# A two-helix minibinder at the surface of a nucleotidyltransferase domain

A methionine on a loop is the landmark of this site, with acidic residues nearby and a cluster of aromatic rings farther along the surface. It belongs to the target, a nucleotidyltransferase domain-containing protein from Eubacteriales, which was paired with a 66-residue minibinder. Every structure and effect on binding described here was computed, so each is a plausible estimate that has not been measured.

Target: MCTQLQLNQITSEVKQNIQNMLGSRLHKIILYGSYARGDYDNESDIDMMVLADVPAGEIGTYRKQVNRVASKIGLEHDIMITIALKDKQFFENHQEILPFYRNVANEGVSIYGN

Starting binder: MSDSEEKRERRNEKRQAKRAVLEAFQDEIGALEEKLEEEGDEENPPELEAVIQALEQAYQAFKELN

Folding the sequences together gives this model.
Amino acid sequence: MCTQLQLNQITSEVKQNIQNMLGSRLHKIILYGSYARGDYDNESDIDMMVLADVPAGEIGTYRKQVNRVASKIGLEHDIMITIALKDKQFFENHQEILPFYRNVANEGVSIYGN
Amino acid sequence: MSDSEEKRERRNEKRQAKRAVLEAFQDEIGALEEKLEEEGDEENPPELEAVIQALEQAYQAFKELN
Repeated sequence: MCTQLQLNQITSEVKQNIQNMLGSRLHKIILYGSYARGDYDNESDIDMMVLADVPAGEIGTYRKQVNRVASKIGLEHDIMITIALKDKQFFENHQEILPFYRNVANEGVSIYGN
Repeated sequence: MSDSEEKRERRNEKRQAKRAVLEAFQDEIGALEEKLEEEGDEENPPELEAVIQALEQAYQAFKELN
């Protein structure tokens, strides 16, 4: 049941909710982790990163809203979904420096944006 | 409530508890990343970067626990 079809439904729902929330601020949504690598199992979380133009003073508020989207969709599909909200410029400036961001940039599969 | 529904409810409760911990990690990592941006130092503060990386590693390790 955690199939390619279910993954497609989940990513589509995430895209819709995040696009509605962020509008023109949204830059990219990246699937990463075991689902991007293809080595997931029945206990694996679905991991996504959202890159958006979010001013420093507002990122905490948007993070809470993004987390509510992850919780809602995860509950509906009986799976753990994590979504990490990051500022677009911060990610681009640090993807060569911070190993986590470098890993996401290298292994990630874009599901929205370029 | 059937046995199947009880198992799903228990999974959801466990996931909610896990989510609370993961969100706390995200909050702390986010706060440190904001400090890194504020400094804008050409030398980059390697201690702050190292702490951010350590927290991110702990966050990812915690996600792998069942």

The binder's first helix ran past target Asp78 and Met80 toward Lys86 and Phe90, while its second lay along target Leu98, Pro99 and Phe100. Each design made several swaps in the current lead and was compared with it. Throughout, swapped residues are the binder's and the partners they touch are the target's.

## Along the first helix

Design 1 changed Gln26 to Arg, Glu34 to Lys, Glu37 to Asn and Asn44 to Gly. Gln26 had hydrogen-bonded to Asn67 and the Ile83 backbone, the glutamates had touched Ala56 and Phe90, respectively, and Asn44 had grazed Ile97. The design was predicted to bind worse. Arg26 lost those hydrogen bonds and lay against Ala84, where repulsion from nearby target Lys86 may have hurt.

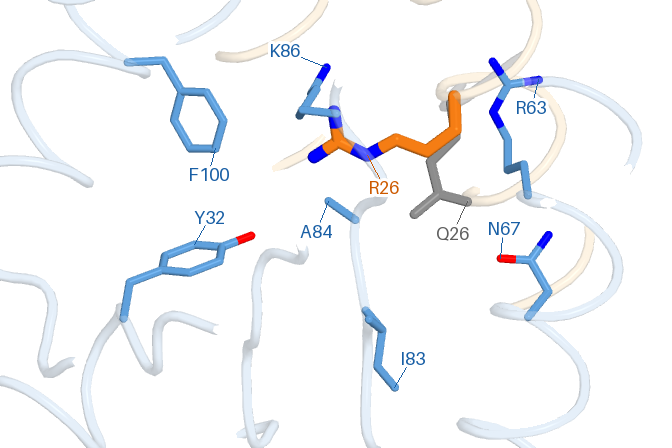
Gln26 to Arg near target Asn67, Ala84 and Lys86, with the old side chain gray, the new one orange and target residues blue. In every panel, a dashed line is a polar contact in that particular model; the discussion ignores those that don't recur across predictions.

In design 2, the swaps were Gln26 to Asp, Asp27 to Glu and Glu56 to Asp. Asp27 had formed a salt bridge with Arg63, and Glu56 had rested on Phe100. Predicted binding was about unchanged. Asp56 stayed on Phe100, while Glu27 lost steady contact. Asp26 traded its hydrogen bonds for contact with Arg63, whose opposite charge perhaps compensated.

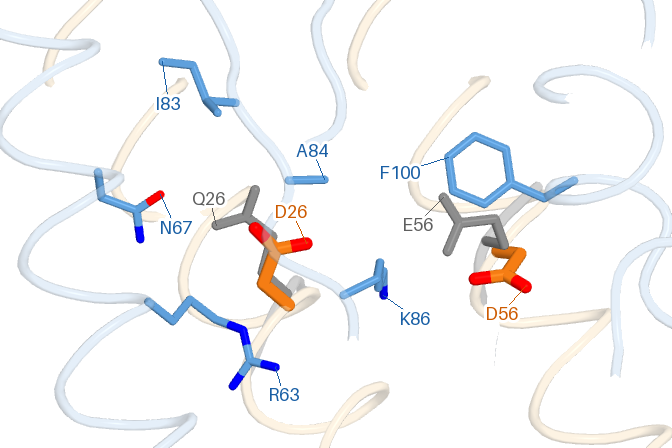
Gln26 to Asp and Glu56 to Asp, with target Arg63, Asn67 and Phe100.

Design 3 combined Arg15 to Ala, Lys18 to Arg, Leu36 to Ile and Gln53 to Lys. Arg15 had bound Asp78 through both charge and backbone while lying on Ile79 and Met80. Lys18 had touched Asp45 and Met80, Leu36 had met Phe90 and His94, and Gln53 had met Pro99. The swaps were predicted to weaken binding. Arg18 kept the Asp45 salt bridge and Lys53 stayed on Pro99, but Ala15 only brushed Met80 and Ile36 missed His94. Lost reach at these two positions was a likely cause.

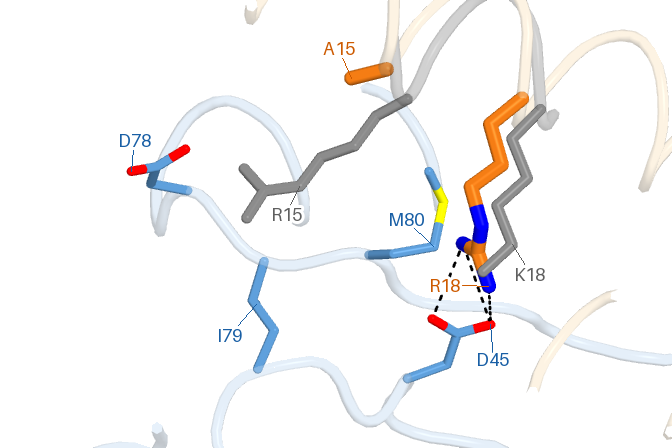
Arg15 to Ala and Lys18 to Arg beside target Asp45, Asp78 and Met80.

Glu33 to Asp, Glu34 to Arg and Leu36 to Gln made up design 4. Glu33 had paired with Lys86, hydrogen-bonded to Tyr101 and leaned on Phe90, alongside the Glu34 and Leu36 contacts. Far worse binding was predicted, and no reliable pose emerged. The shorter acid may have fallen short of its partners, and polar glutamine may have suited Phe90 poorly.

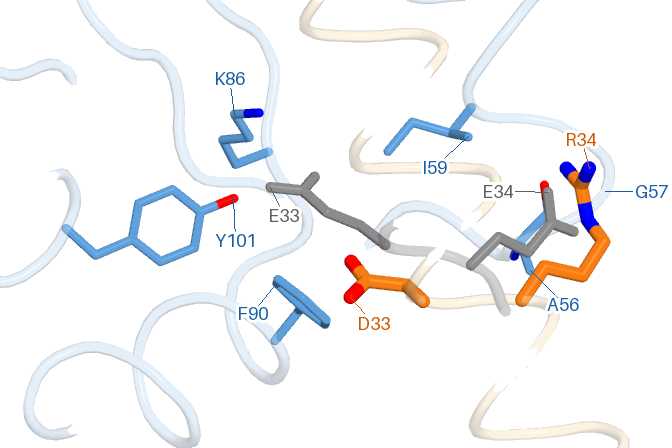
Glu33 to Asp and Glu34 to Arg, laid onto the earlier pose near target Ala56, Lys86 and Tyr101.

## Across both helices

Design 5 carried Arg8 to Asn, Gln16 to Tyr, Leu36 to Thr and Glu56 to Arg. Arg8 had touched Asp78 and hydrogen-bonded to the Leu75 backbone, Gln16 had no steady partner, and Leu36 and Glu56 had lain on aromatic rings. This design was predicted to bind far worse. Its placement was too uncertain to assign contacts, although shortening both Arg8 and Leu36 could have loosened widely separated parts of the interface.

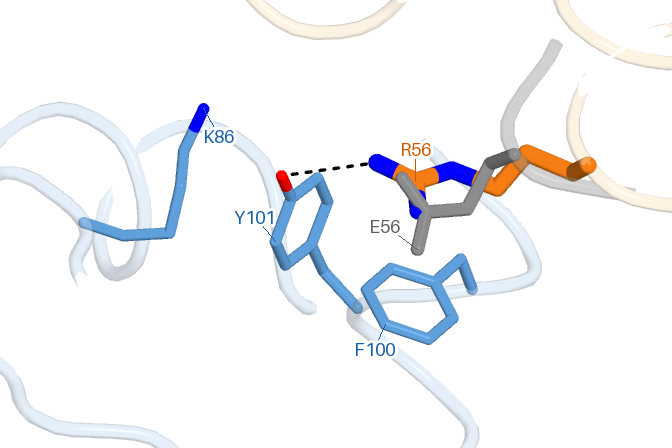
Glu56 to Arg with target Lys86, Phe100 and Tyr101.

Design 6 swapped Arg19 to Val, Gln26 to Arg and Lys63 to Glu. Besides the Gln26 hydrogen bonds, this affected Arg19, which had lain across Ala70, Ser71 and Met80 and bonded to the Ile81 backbone, and Lys63, which had engaged Tyr32, Thr82 and Asp47. Predicted binding weakened greatly, with no dependable pose. Valine's side chain cannot donate a hydrogen bond, and Glu63 would presumably have faced a like charge at target Asp47.

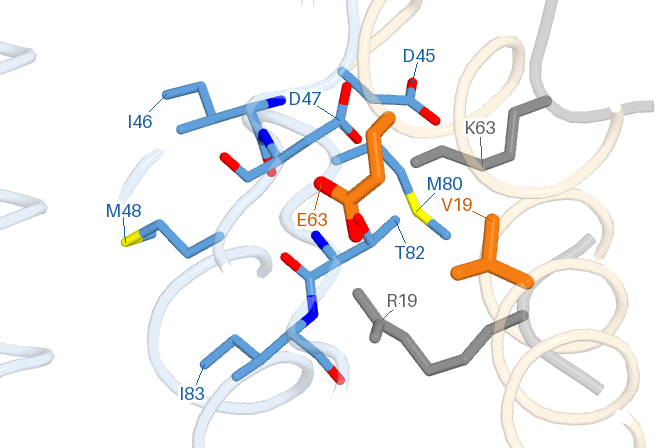
Arg19 to Val and Lys63 to Glu, overlaid on the earlier pose with target Asp47, Met80 and Thr82.

Design 7 altered the second helix with Glu49 to Val, Glu56 to Phe and Phe62 to Val. Glu49 had skimmed Ile97 and Leu98, Glu56 had rested on Phe100, and Phe62 had no steady partner. It was predicted to bind better and became the current lead, carrying all three swaps forward. Phe56 touched both Phe100 and Tyr101, while the valines added no contacts of their own. An aromatic ring probably suited this patch better than a charge did, although that swap was not tested alone.

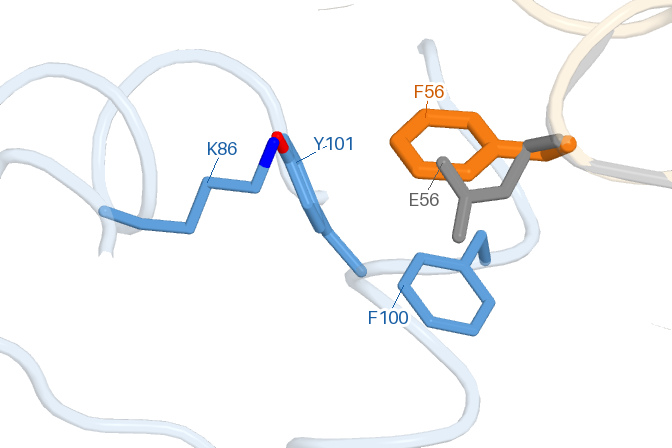
Glu56 to Phe beside target Lys86, Phe100 and Tyr101.

## Around target Lys86 and the central strands

Design 8 introduced Leu22 to Met, Glu33 to Ile and Asn44 to Arg. Leu22 had lightly touched Met80 and Thr82, Glu33 had held Lys86 and Tyr101, and Asn44 now lay on Ile97. The prediction was for far worse binding, without a trustworthy pose. Isoleucine can make neither the salt bridge nor the hydrogen bond of Glu33, which made it a plausible cause.

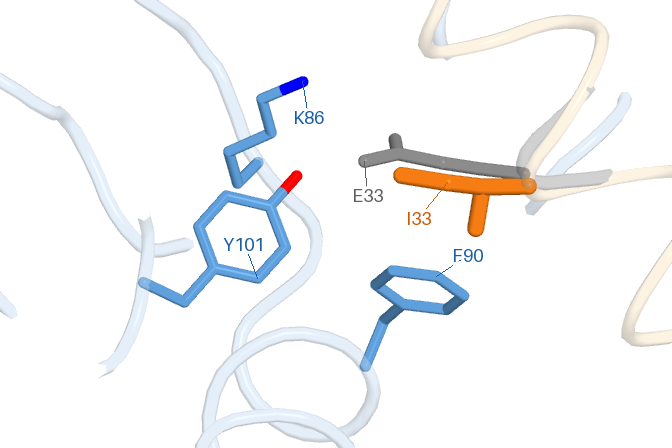
Glu33 to Ile, placed on the earlier pose among target Lys86, Phe90 and Tyr101.

Glu33 to Ile recurred in design 9, with Lys18 to Thr and Gln26 to Phe. The old residues had made polar contacts with Lys86 and Tyr101, with Asp45, and with Asn67, respectively. These swaps were predicted to weaken binding severely, and the binder found no convincing placement. The shared swap added to the suspicion about position 33, though the other two also removed polar partners.

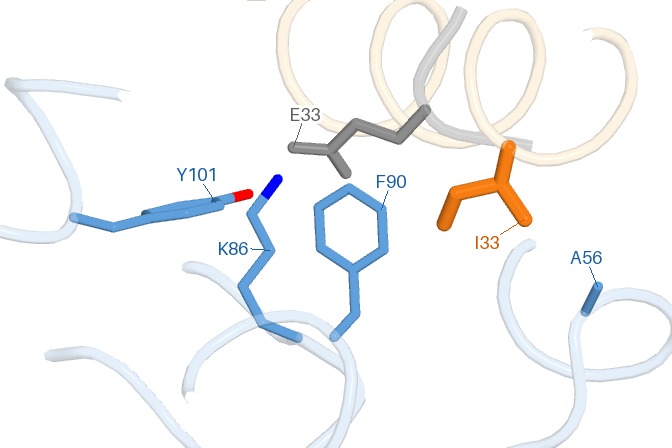
Glu33 to Ile on the earlier pose, with target Ala56, Lys86, Phe90 and Tyr101.

Design 10 tried Arg8 to Lys, Leu22 to Lys and Glu37 to Met, at positions that had touched Leu75 and Asp78, Met80 and Thr82, and Phe90. It was predicted to bind worse. Yet Lys22 formed salt bridges with Asp45 and Asp47, and Met37 spread over Ala56, Ile59, Asp87 and Phe90. Losses may have outweighed these gains: Lys8 disengaged, Arg15 lost its backbone bond, Leu36 left His94, and binder Lys63 gave up Asp47.

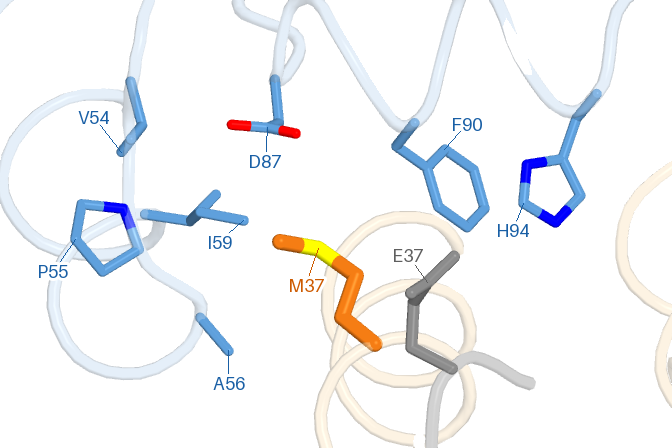
Glu37 to Met with target Ala56, Ile59, Asp87 and Phe90.

In design 11 came Glu23 to Tyr, Gln26 to Arg, Ile52 to Val and Phe56 to Leu. The first two positions had contacted Asn67, Ile52 had met Leu98, and Phe56 had lain on Phe100 and Tyr101. Binding was predicted to be far worse, and the pose was unresolved. Smaller side chains on the hydrophobic patch and a positive charge near target Lys86 could both have contributed.

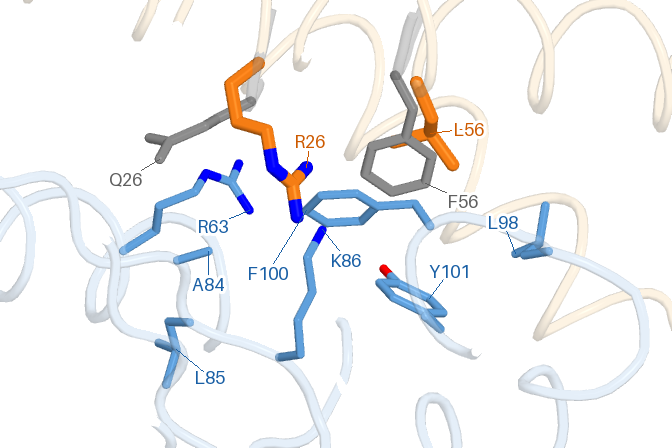
Gln26 to Arg and Phe56 to Leu, superimposed on the earlier pose with target Lys86, Phe100 and Tyr101.

Design 12 changed Arg10 to Glu, Gln26 to Glu, Gly30 to Gln and Glu34 to Asp. Arg10 had no steady partner, Gln26 had bonded to Asn67, Gly30 had grazed Arg63, and Glu34 had touched Ala56. Predicted binding stayed about level. Glu26 kept the hydrogen bond and Gln30 reached Ile59 and Arg63, while Asp34 drew back and Leu36 left Phe90. As in design 2, an acid seemed acceptable at position 26.

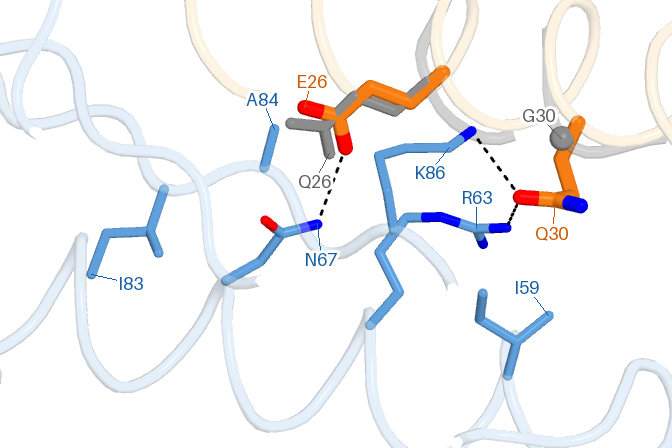
Gln26 to Glu and Gly30 to Gln near target Ile59, Arg63 and Asn67.

Design 13 removed charges through Arg15 to Gln, Arg19 to Leu, Asp27 to Gln and Glu34 to Gln. The arginines had gripped the stretch from Asp78 to Ile81, and the acids had met Arg63 and Ala56. This was predicted to weaken binding. Gln15 and Leu19 still touched Met80, but their predecessors' backbone hydrogen bonds were gone, as were the salt bridges to Asp78 and Arg63. Nonpolar contact with Met80 apparently could not substitute for them.

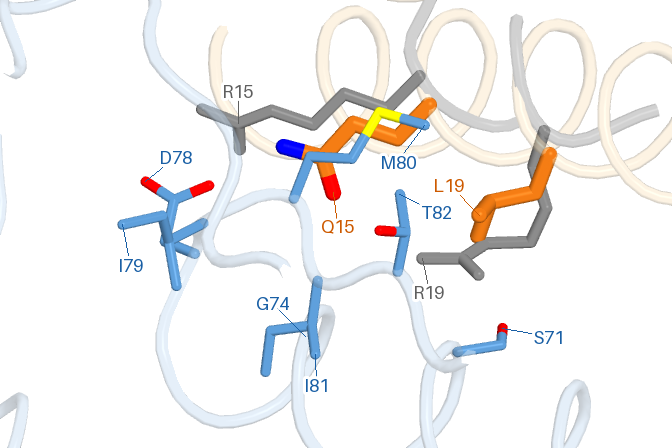
Arg19 to Leu and Arg15 to Gln around target Asp78, Met80 and Ile81.

## Target Asp47, Ile97 and the aromatic cluster

Design 14 joined Asn12 to Pro, Glu33 to Val and Lys63 to Leu. Asn12 had rested on Leu75, and the other two had formed salt bridges with Lys86 and Asp47. It was predicted to bind far worse and gave no credible pose. Proline may have disrupted the first helix, and valine lacked the polar tip of Glu33.

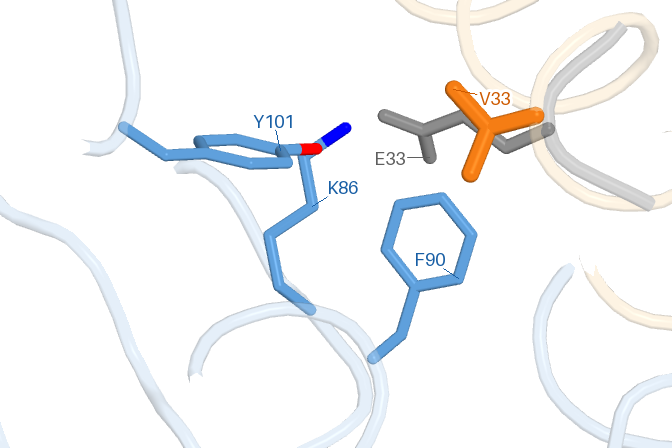
Glu33 to Val, set onto the earlier pose by target Lys86, Phe90 and Tyr101.

Design 15 also had Lys63 to Leu, along with Glu37 to Ala, Asn44 to Arg and Val51 to Gln. Lys63 had paired with Asp47, Glu37 had touched Phe90, Asn44 had touched Ile97, and Val51 had no steady partner. The swaps were predicted to strengthen binding, and all four passed into the current lead. Leu63 settled on Thr82 and Phe100, with binder Tyr59 also meeting Phe100. Arg44 added a hydrogen bond to the Asn93 backbone, and Ala37 stayed on Phe90. Fuller hydrophobic cover of Phe100 may have helped. The result also suggested that Arg44 and Leu63 were not the main liabilities in designs 8 and 14.

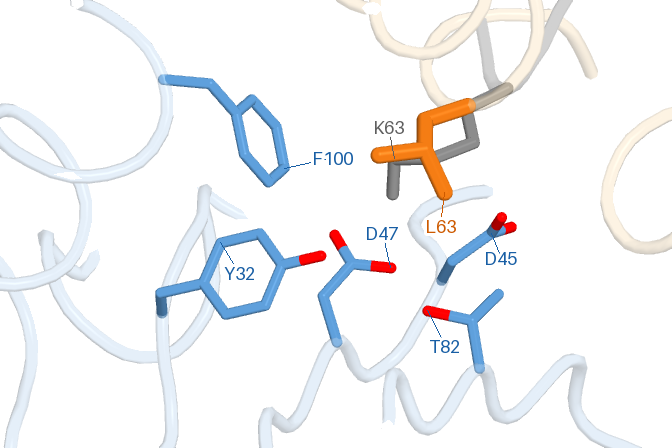
Lys63 to Leu among target Asp47, Thr82 and Phe100.

Design 16 made the swaps Arg8 to Gln, Glu33 to Met and Arg44 to Lys. The arginines had bonded to the backbones of Leu75 and Asn93, and Glu33 to the Lys86 and Tyr101 side chains. Far worse binding was predicted. Gln8 and Lys44 kept only faint contacts. Met33 still lay on Phe90 and Tyr101 but made no polar bonds, suggesting that filling this space was not enough.

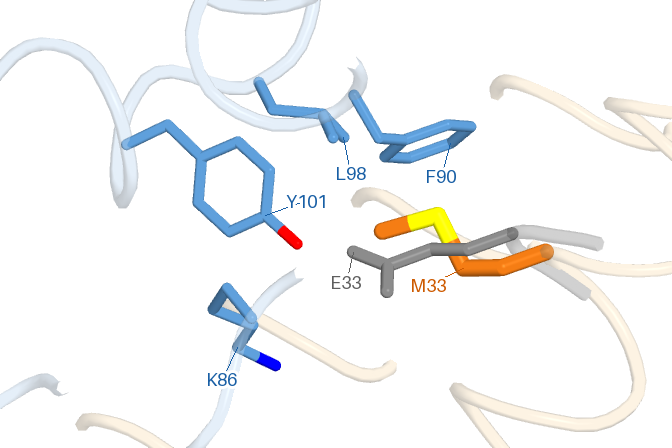
Glu33 to Met with target Lys86, Phe90 and Tyr101.

Ile29 to Tyr, Leu36 to Ala and Leu63 to Tyr defined design 17. Ile29 had brushed Lys86, Leu36 had met Phe90 and His94, and Leu63 had met Thr82 and Phe100. The design was predicted to bind far worse. Tyr29 reached Phe100, but Ala36 lost contact, Tyr63 lay against Asp47 instead, and binder Phe56 left Tyr101. The tyrosines may have crowded the interface while alanine left a gap.

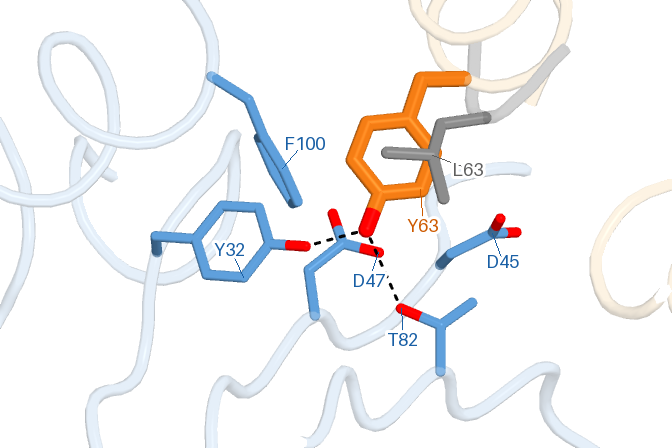
Leu63 to Tyr near target Asp47, Thr82 and Phe100.

Design 18 comprised Leu22 to Ile, Gln26 to Asn, Tyr59 to Met and Gln60 to Glu. Leu22 had skimmed Met80 and Thr82, Gln26 had touched Arg63 and bonded to Asn67 and Ile83, Tyr59 had lain on Phe100, and Gln60 had grazed it. Predicted binding was worse. Ile22 disengaged, and although Met59 and Glu60 touched Phe100, Leu63 no longer did. Asn26 lost its hydrogen bonds, perhaps without the compensating charge that aspartate had offered.

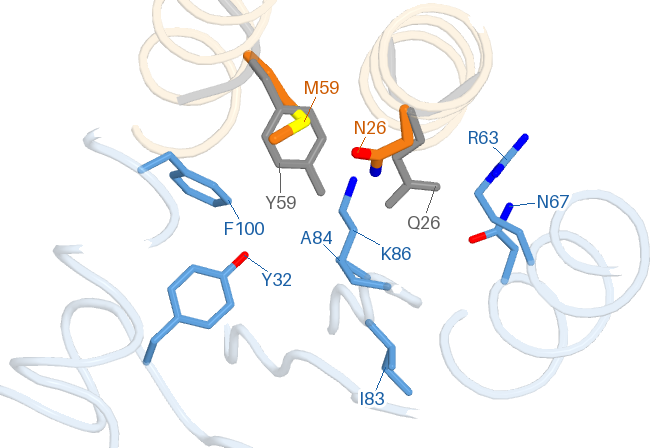
Gln26 to Asn and Tyr59 to Met with target Arg63, Asn67 and Phe100.

Design 19 used Lys14 to Phe, Arg44 to Lys and Gln60 to Glu. Lys14 had no steady partner, Arg44 had held Asn93 and Ile97, and Gln60 had barely reached Phe100. Binding was predicted to be much the same. Lys44 lost the backbone bond, and Glu60 touched Phe100 while Leu63 left it. Neither lost contact seemed essential, which pointed to positions 8 and 33 as the likelier trouble in design 16.

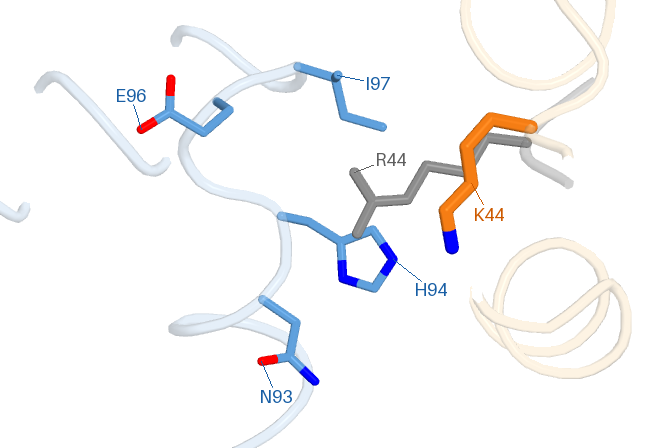
Arg44 to Lys beside target Asn93, His94 and Ile97.

## The interface as a whole

Design 15 was the best overall, with a confidently modelled interface and far better predicted binding than the start. It carried Glu37 to Ala, Asn44 to Arg, Glu49 to Val, Val51 to Gln, Glu56 to Phe, Phe62 to Val and Lys63 to Leu.

Final binder: MSDSEEKRERRNEKRQAKRAVLEAFQDEIGALEEKLAEEGDEERPPELVAQIQALFQAYQAVLELN

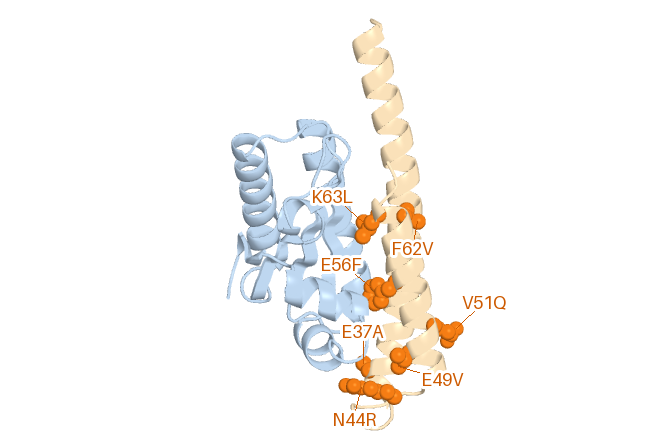
The final complex, with the target pale blue, the binder pale orange and side chains that differ from the start as orange spheres.

Because swaps came in groups, the preferences at single positions remain inferences. On the first helix, the predictions favored keeping arginines at 8, 15 and 19, long enough to reach target Asp78 and the backbone around it. They most consistently favored Glu33, bridging target Lys86 and Tyr101, and Leu36 against Phe90 and His94. Every design that replaced Glu33 was predicted to bind far worse. Position 26 accepted glutamine or an acid.

On the second helix, the predictions favored hydrophobic cover for target Phe100 and Tyr101, supplied by Phe56, Tyr59 and Leu63, while loop position 44 tolerated either arginine or lysine. They argued against arginine at 26, a shorter or uncharged residue at 33, a smaller or polar one at 36, and glutamate or tyrosine at 63. New contacts did not help in the predictions when they came at the expense of these anchors.